# Substitutions in a nanobody designed against a Desulfovibrionales predicted nucleotidyltransferase

Target, a predicted nucleotidyltransferase from Desulfovibrionales (possibly a single domain): MKTEDMLHTIRQTLTDPDIRLAILFGSQTSGKTHAGSDADVALALNVEMSPYRRGDLSARLSEALGCEVDVADLRTAQGEFLAQIILGGEVAVKRDTSLLAELAIRAMAYREDMRPMLLRALKDKVRRSLNG

Starting nanobody, numbered sequentially along the chain: QVQLVESGGGLAQAGGSLRLSCAASGRTSSINAMAWFRQPPGKEREFVAAGITSTGSTYYADSVKGRFTISRDNAKNTVYLQMNSLKPEDTAVYYCAALYVTDSPVKAFKFYWGQGTQVTVSS

In silico complex, binder last:
Amino acid sequence: MKTEDMLHTIRQTLTDPDIRLAILFGSQTSGKTHAGSDADVALALNVEMSPYRRGDLSARLSEALGCEVDVADLRTAQGEFLAQIILGGEVAVKRDTSLLAELAIRAMAYREDMRPMLLRALKDKVRRSLNG
Amino acid sequence: QVQLVESGGGLAQAGGSLRLSCAASGRTSSINAMAWFRQPPGKEREFVAAGITSTGSTYYADSVKGRFTISRDNAKNTVYLQMNSLKPEDTAVYYCAALYVTDSPVKAFKFYWGQGTQVTVSS
Repeated sequence: MKTEDMLHTIRQTLTDPDIRLAILFGSQTSGKTHAGSDADVALALNVEMSPYRRGDLSARLSEALGCEVDVADLRTAQGEFLAQIILGGEVAVKRDTSLLAELAIRAMAYREDMRPMLLRALKDKVRRSLNG
Repeated sequence: QVQLVESGGGLAQAGGSLRLSCAASGRTSSINAMAWFRQPPGKEREFVAAGITSTGSTYYADSVKGRFTISRDNAKNTVYLQMNSLKPEDTAVYYCAALYVTDSPVKAFKFYWGQGTQVTVSS
């Protein structure tokens, strides 16, 4: 299944109003296929996800996508894991743009702290001439 | 396109205060968050503070909590950083940033950066 079809299916499946964000990430968004590969979907609900709700959403998404879907909770994701989801993922459900903005700030803050010195020197030169 | 102009930097004594301003112009109605980052000499750029436009929620790096306050004047599309109890380690170029959440599932957001303003804190 192509990534665009997966995003569409996720949107059609996740109609619950308490689901505020859904982000497809991992190997599926890189365009690579690997043996035993399943879909990875990060979700933000109104509150931190209970184990029962995580299991239910994983099962619903797995049935809809025809593969095993691992579900992550965006509200508990941190560090490189959060940065991978936010900076490398594709957004299927975007009902809370303020939360997405907060997560994007946190992801960018983490990645700025972890960049090598060489990239920082280049960034200093380029930042003055770029707007966006 | 959004343009950001920082001002208010300069030289301060340890224990002193400075207030930075960042004026946004252009397509400012689409800004979802405004933030301050800083780059100390010879170091990586690091997060300082952010404010979420719609909710007014604020976030601070641990190193500045209790000393710095971010605020916003919605009428002027301007964000401020009040810096109190300044320390020599606060010496840096301070960058204003604006976050725009896009309609695209790919590249779901963009950051726009200002030119930066130098803050120097002497002991």

All structures and binding effects described here were computed rather than measured.

## N32F, L99I, P105Y and F111L

The starting nanobody served as the template. Its Asn32 (CDR1) grazed target Thr97 and Ala101. In CDR3, Leu99 rested on target Ala101 and Ala104, Pro105 shared a main-chain hydrogen bond with target Val91, and Phe111 covered target Ala104, Ile105 and Met108.

In the presence of these four substitutions, predicted binding appeared greatly diminished, and the template was retained. The mutant could not be placed reliably on the target, so no contacts were available to explain the loss.

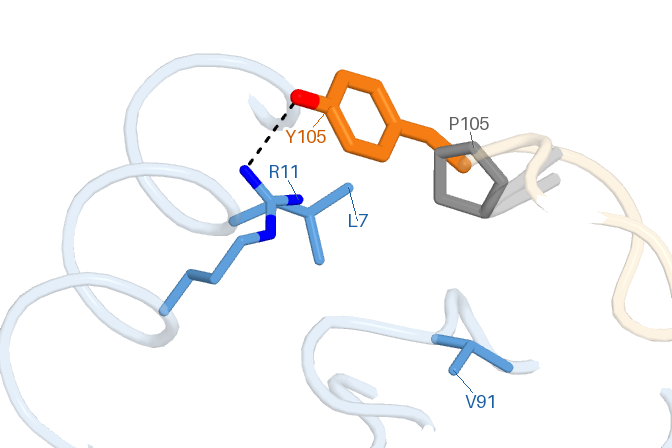
P105Y near target Leu7, Arg11 and Val91, with the old side chain in gray, the new one in orange and target residues in blue. Each close-up shows one of several predicted models, with close polar atoms joined by dashes; the text follows the consensus of the predictions, so the two can differ.

## F109R

Binder Phe109 (CDR3) lay against target Ile86, Leu87 and Ala104. Put simply, F109R was predicted to make the binder stick less tightly, and it was not kept.

Arg109 still touched target Ile86 and hydrogen-bonded to its backbone, but left Leu87 and Ala104. Binder Leu99 and Val101 gained nonpolar contacts, while the backbone hydrogen bonds from binder Thr102 and Pro105 to target Lys94 and Val91 disappeared. A charged side chain probably suited this hydrophobic patch less well than a ring and unsettled the loop.

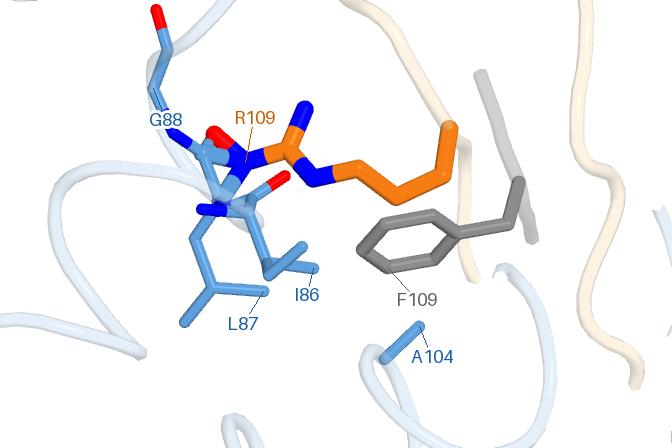
F109R beside target Ile86, Leu87, Gly88 and Ala104.

## A35R, F109M and F111I

Binder Ala35 (CDR1) just reached target Ile105, while binder Phe109 and Phe111 together covered target Ile86, Leu87, Ala104, Ile105 and Met108. Modelled binding after these substitutions deteriorated sharply, leaving the template unchanged.

No dependable binding geometry emerged. A long, charged arginine may have fitted poorly near target Ile105, but its effect could not be separated from the removal of the two rings.

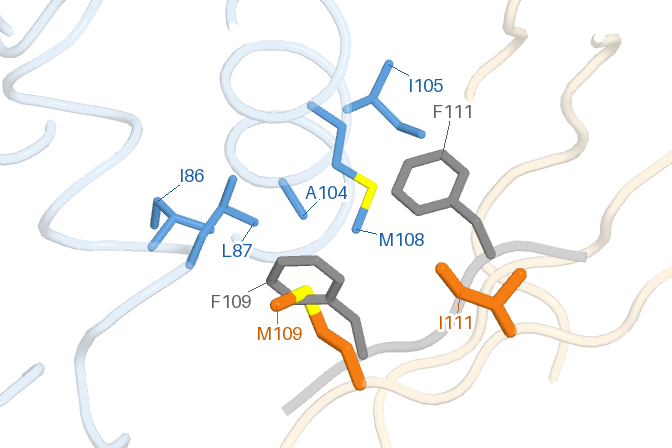
F109M and F111I with target Ile86, Leu87, Ala104, Ile105 and Met108.

## I52S, F109R and F111W

Binder Ile52 (CDR2) contacted target Ser98 and Glu102, and the two CDR3 phenylalanines met the nonpolar surface around target Ala104. In the presence of these substitutions, computed binding appeared much weaker, and the mutant was discarded.

Its position on the target was uncertain. F109R had been unfavorable alone, and the larger loss here suggested that the small serine, the bulky tryptophan or both added to the cost.

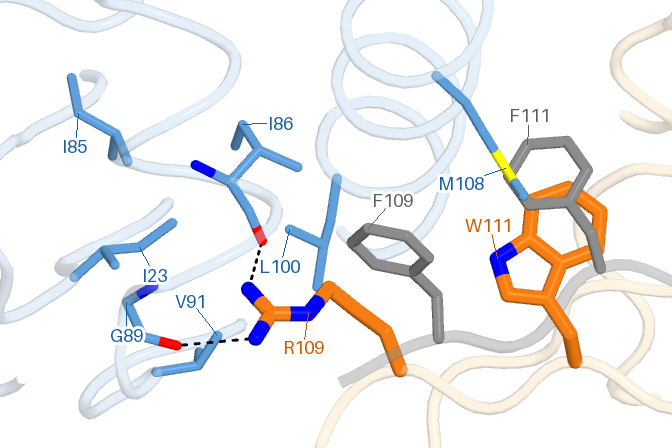
F109R and F111W with target residues including Ile86, Val91, Leu100 and Met108.

## V106Y, K110D and F111L

Within CDR3, Val106 touched target Glu90, Lys110 had no persistent partner, and Phe111 lay on target Ala104, Ile105 and Met108. Put simply, these substitutions were predicted to make the binder stick more tightly, and the mutant became the template.

Tyr106 reached target Glu4 and Leu7, hydrogen-bonding to the glutamate. Binder Asp110 made no lasting contact, and Leu111 only brushed target Met108. The nanobody also shifted: its Phe47 met target Glu112, and its Ile52 and Tyr59 met target Ile105. In exchange, binder Tyr59 left target Glu102 and binder Leu99 left target Ala104. The smaller residue at 111 may have allowed this repositioning, although no substitution could be credited individually.

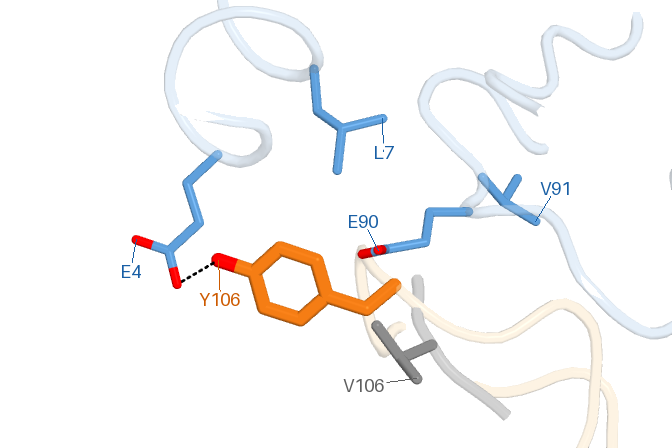
V106Y among target Glu4, Leu7, Glu90 and Val91.

## V101I

Binder Val101 (CDR3) sat against target Thr97, Leu100 and Ala101. Predicted binding after V101I remained comparable, and the template was retained.

Ile101 had the same neighbors, suggesting that the site accepted an extra carbon without profiting from it. Elsewhere, binder Tyr59 recovered its hydrogen bond to target Glu102, and binder Phe47 left target Glu112.

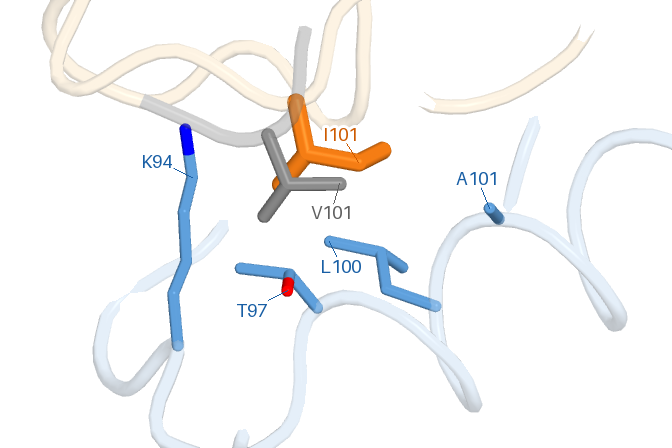
V101I with target Lys94, Thr97, Leu100 and Ala101.

## I52L, S54L, A108Y and F109T

In CDR2, Ile52 touched target Ala101, Glu102 and Ile105, and Ser54 hydrogen-bonded to target Ser98. In CDR3, Ala108 met target Leu100, and Phe109 met target Leu87, Ala104 and Met108. With all four substitutions present, modelled binding appeared greatly diminished, and none was carried forward.

The complex could not be modelled with confidence. Loss of the serine hydroxyl, crowding by the tyrosine and removal of the phenyl ring were all plausible contributors.

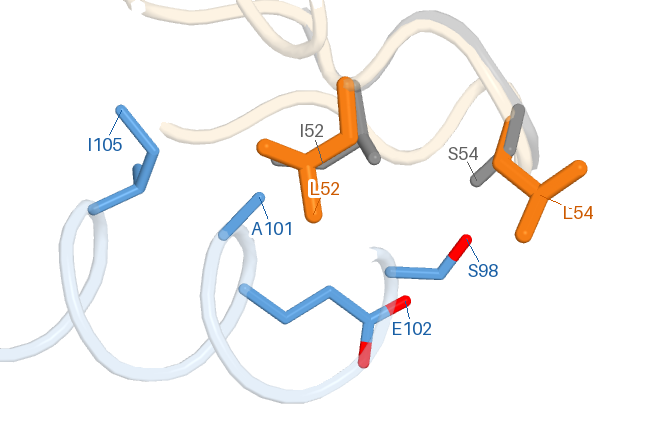
I52L and S54L, overlaid on the template's pose, with target Ser98, Ala101, Glu102 and Ile105.

## N32M

Binder Asn32 made only marginal contact with target Thr97 and Ala101. N32M was predicted to make the binder hold the target less tightly, so asparagine was retained.

Met32 settled against those residues, but binder Val101 lost contact with target Ala101. The longer side chain may have competed with CDR3 for surface that was already covered.

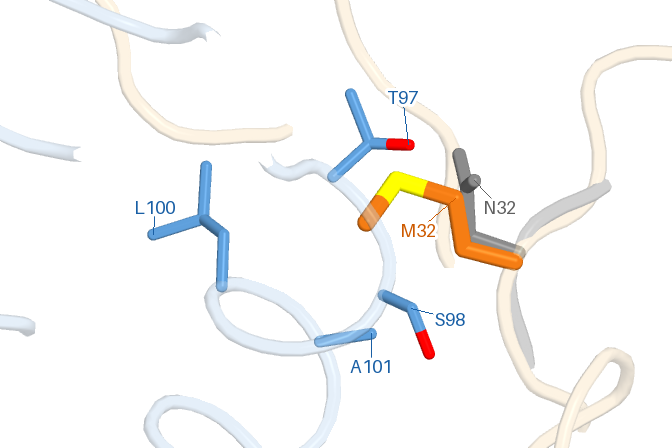
N32M near target Thr97, Ser98, Leu100 and Ala101.

## I52T

Binder Ile52 lay on a target helix at Ala101, Glu102 and Ile105. Computed binding after I52T improved, and this mutant became the template.

Thr52 stayed on target Glu102 and Ile105. Binder Tyr59 regained its packing and hydrogen bond with target Glu102, while binder Phe47 left target Ile105. Threonine is branched like isoleucine but smaller and polar, so it probably made a better neighbor for the glutamate and left room for other CDR2 residues to approach.

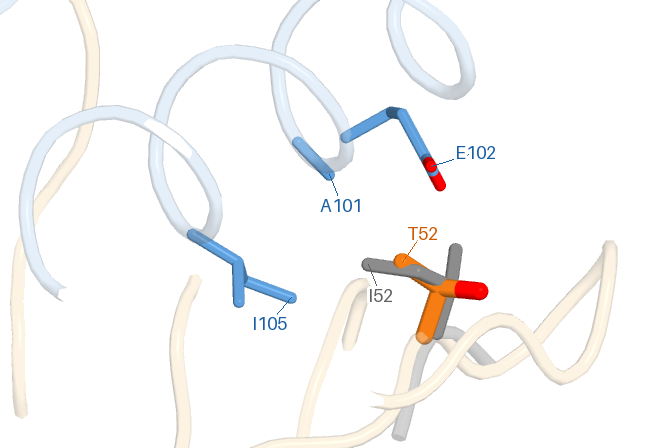
I52T against target Ala101, Glu102 and Ile105.

## A50K, S57Y and Y59H

In CDR2, Ala50 touched target Ile105, while Ser57 and Tyr59 hydrogen-bonded to target Glu102. The tyrosine also lay along target Glu102, Ile105 and Arg106. In the presence of these substitutions, predicted binding appeared severely diminished, and the template stood.

No reliable complex was obtained. Lysine may have been too large and too charged for the space beside target Ile105, and the other substitutions may have disturbed the bonding to target Glu102.

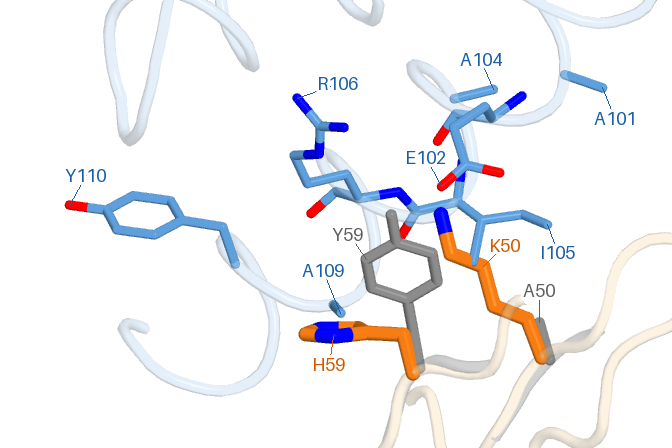
Y59H and A50K, overlaid on the template's pose, with target residues including Glu102, Ile105, Arg106 and Ala109.

## S57T, Y59V, V101I and P105S

Binder Ser57 and Tyr59 engaged target Glu102 as above. In CDR3, Val101 contacted target Lys94, Thr97, Leu100 and Ala101, and Pro105 skimmed target Arg11, Val91 and Ala92. Put simply, these substitutions were expected to make the binder stick more tightly, and all four entered the template.

Thr57 kept the hydrogen bond to target Glu102 and added packing there, Val59 lay on target Ile105 and Ala109, and Ile101 kept the valine's neighbors. A backbone hydrogen bond to target Lys94 passed from binder Ser104 to Ser105. Binder Thr55 and Tyr106 gained packing on target Glu102 and Glu90, respectively, while binder Leu99 left target Ala101. Because V101I had been neutral in an earlier template, the gain probably arose from a closer CDR2 fit, a CDR3 backbone freed of proline, or both.

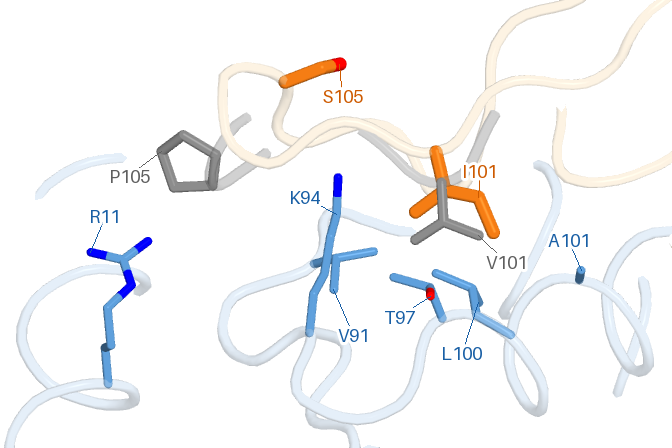
V101I and P105S with target Arg11, Val91, Lys94, Thr97, Leu100 and Ala101.

## Y106V

Binder Tyr106 touched target Leu7 and Glu90 and shared a main-chain hydrogen bond with target Val91. Predicted binding after reversion to valine remained comparable, and the template kept tyrosine.

Val106 preserved these interactions, although binder Glu44 lost contact with target Leu119. The aromatic ring therefore seemed dispensable in this template.

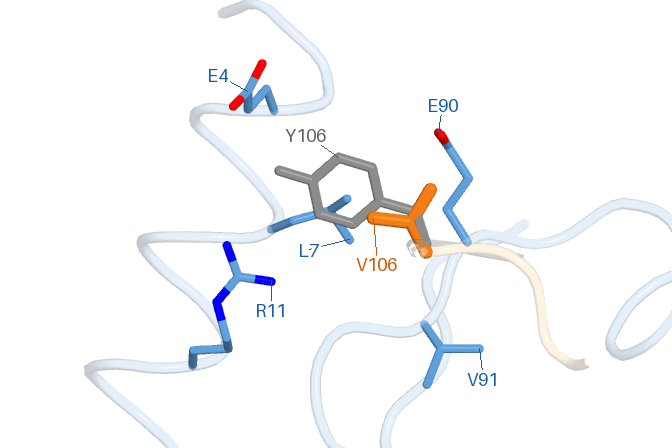
Y106V among target Glu4, Leu7, Arg11, Glu90 and Val91.

## F109Y

Binder Phe109 occupied the patch formed by target Ile86, Leu87, Ala104 and Met108. In the presence of F109Y, modelled binding appeared essentially unaffected, and the template was unchanged.

Tyr109 kept these partners except Ile86. Binder Glu44, Ile101 and Tyr106 lost contact with target Leu119, Lys94 and Glu90, respectively. Unlike arginine, tyrosine retained the ring, which probably preserved enough nonpolar packing.

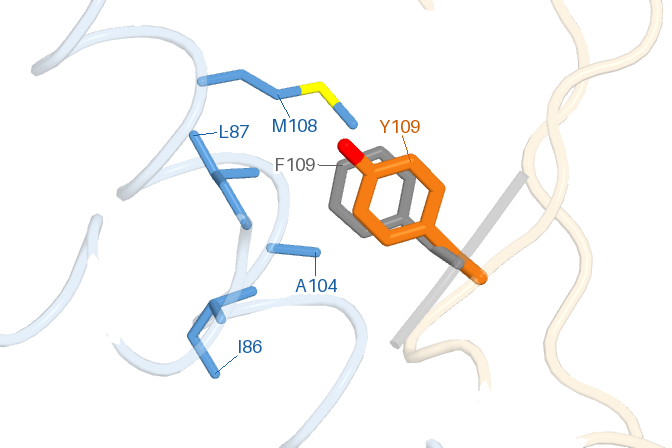
F109Y against target Ile86, Leu87, Ala104 and Met108.

## S54I

Binder Ser54 hydrogen-bonded to target Ser98. Put simply, S54I was predicted to make the binder stick far less tightly, and it was rejected.

The mutant had no well-defined placement on the target. An isoleucine side chain cannot form this hydrogen bond and may also have crowded the site, an interpretation consistent with the earlier mutant containing S54L.

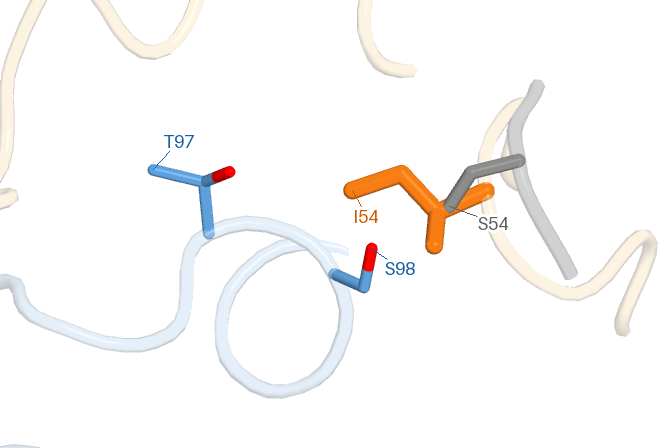
S54I, overlaid on the template's pose, beside target Thr97 and Ser98.

## Y106F

This substitution removed the hydroxyl of binder Tyr106, which lay against target Leu7 and Glu90. Computed binding after Y106F remained comparable, and the template was retained.

Phe106 touched target Leu7 and His8 and kept the main-chain bond to target Val91, while binder Ile101 left target Lys94. The similar results for tyrosine, valine and phenylalanine suggested that backbone pairing and some nonpolar contact sufficed here.

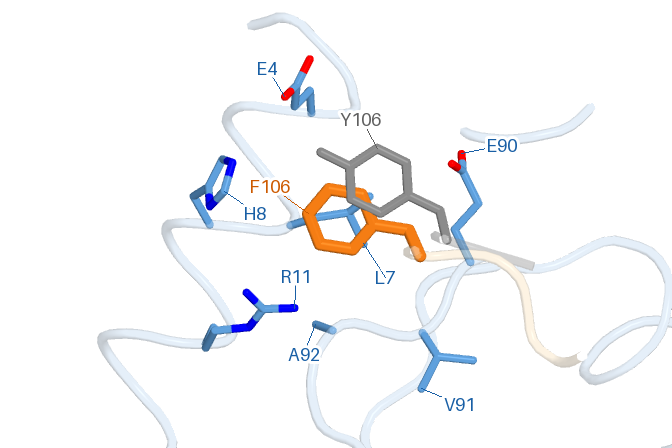
Y106F with target residues including Leu7, His8, Glu90 and Val91.

## The design with I52T, S57T, Y59V, V101I, P105S, V106Y, K110D and F111L

The best design carried these eight substitutions and was predicted to bind far better than the starting nanobody, through a confidently modelled interface.

Final sequence: QVQLVESGGGLAQAGGSLRLSCAASGRTSSINAMAWFRQPPGKEREFVAAGTTSTGTTVYADSVKGRFTISRDNAKNTVYLQMNSLKPEDTAVYYCAALYITDSSYKAFDLYWGQGTQVTVSS

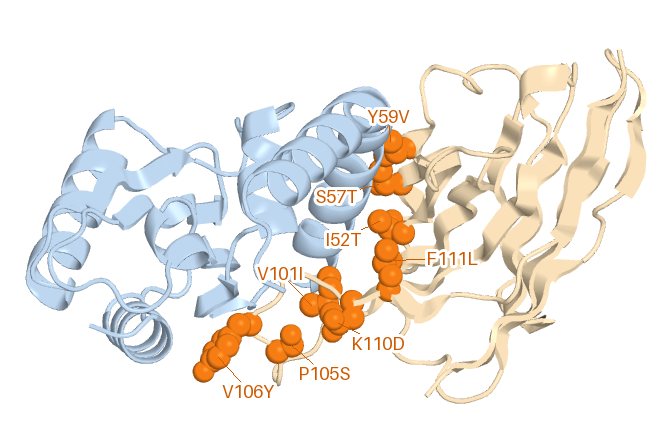
The whole final complex, with the target in pale blue, the binder in pale orange and side chains that differ from the start as orange spheres.

In CDR2, the predictions favored compact side chains. Hydroxyl-bearing residues suited the polar sites, with binder Ser54 bonded to target Ser98 and binder Thr52, Thr55 and Thr57 gathered around target Glu102. Small nonpolar residues at binder positions 50 and 59 covered target Ile105, and framework Phe37 and Phe47 extended the interface to target Met108.

In CDR3, they favored an aromatic ring at 109 against target Leu87, Ala104 and Met108, valine or isoleucine at 101, and backbone hydrogen bonds to target Val91 and Lys94. Binder position 106 accepted valine or an aromatic residue, and leucine sufficed at 111.

The clearest features to avoid, each predicted to weaken binding on its own, were a bulky hydrophobic residue at binder position 54, arginine at 109 and methionine at 32. Long basic side chains at binder positions 35 and 50, near target Ile105, were also suspect, although they were examined only alongside other substitutions.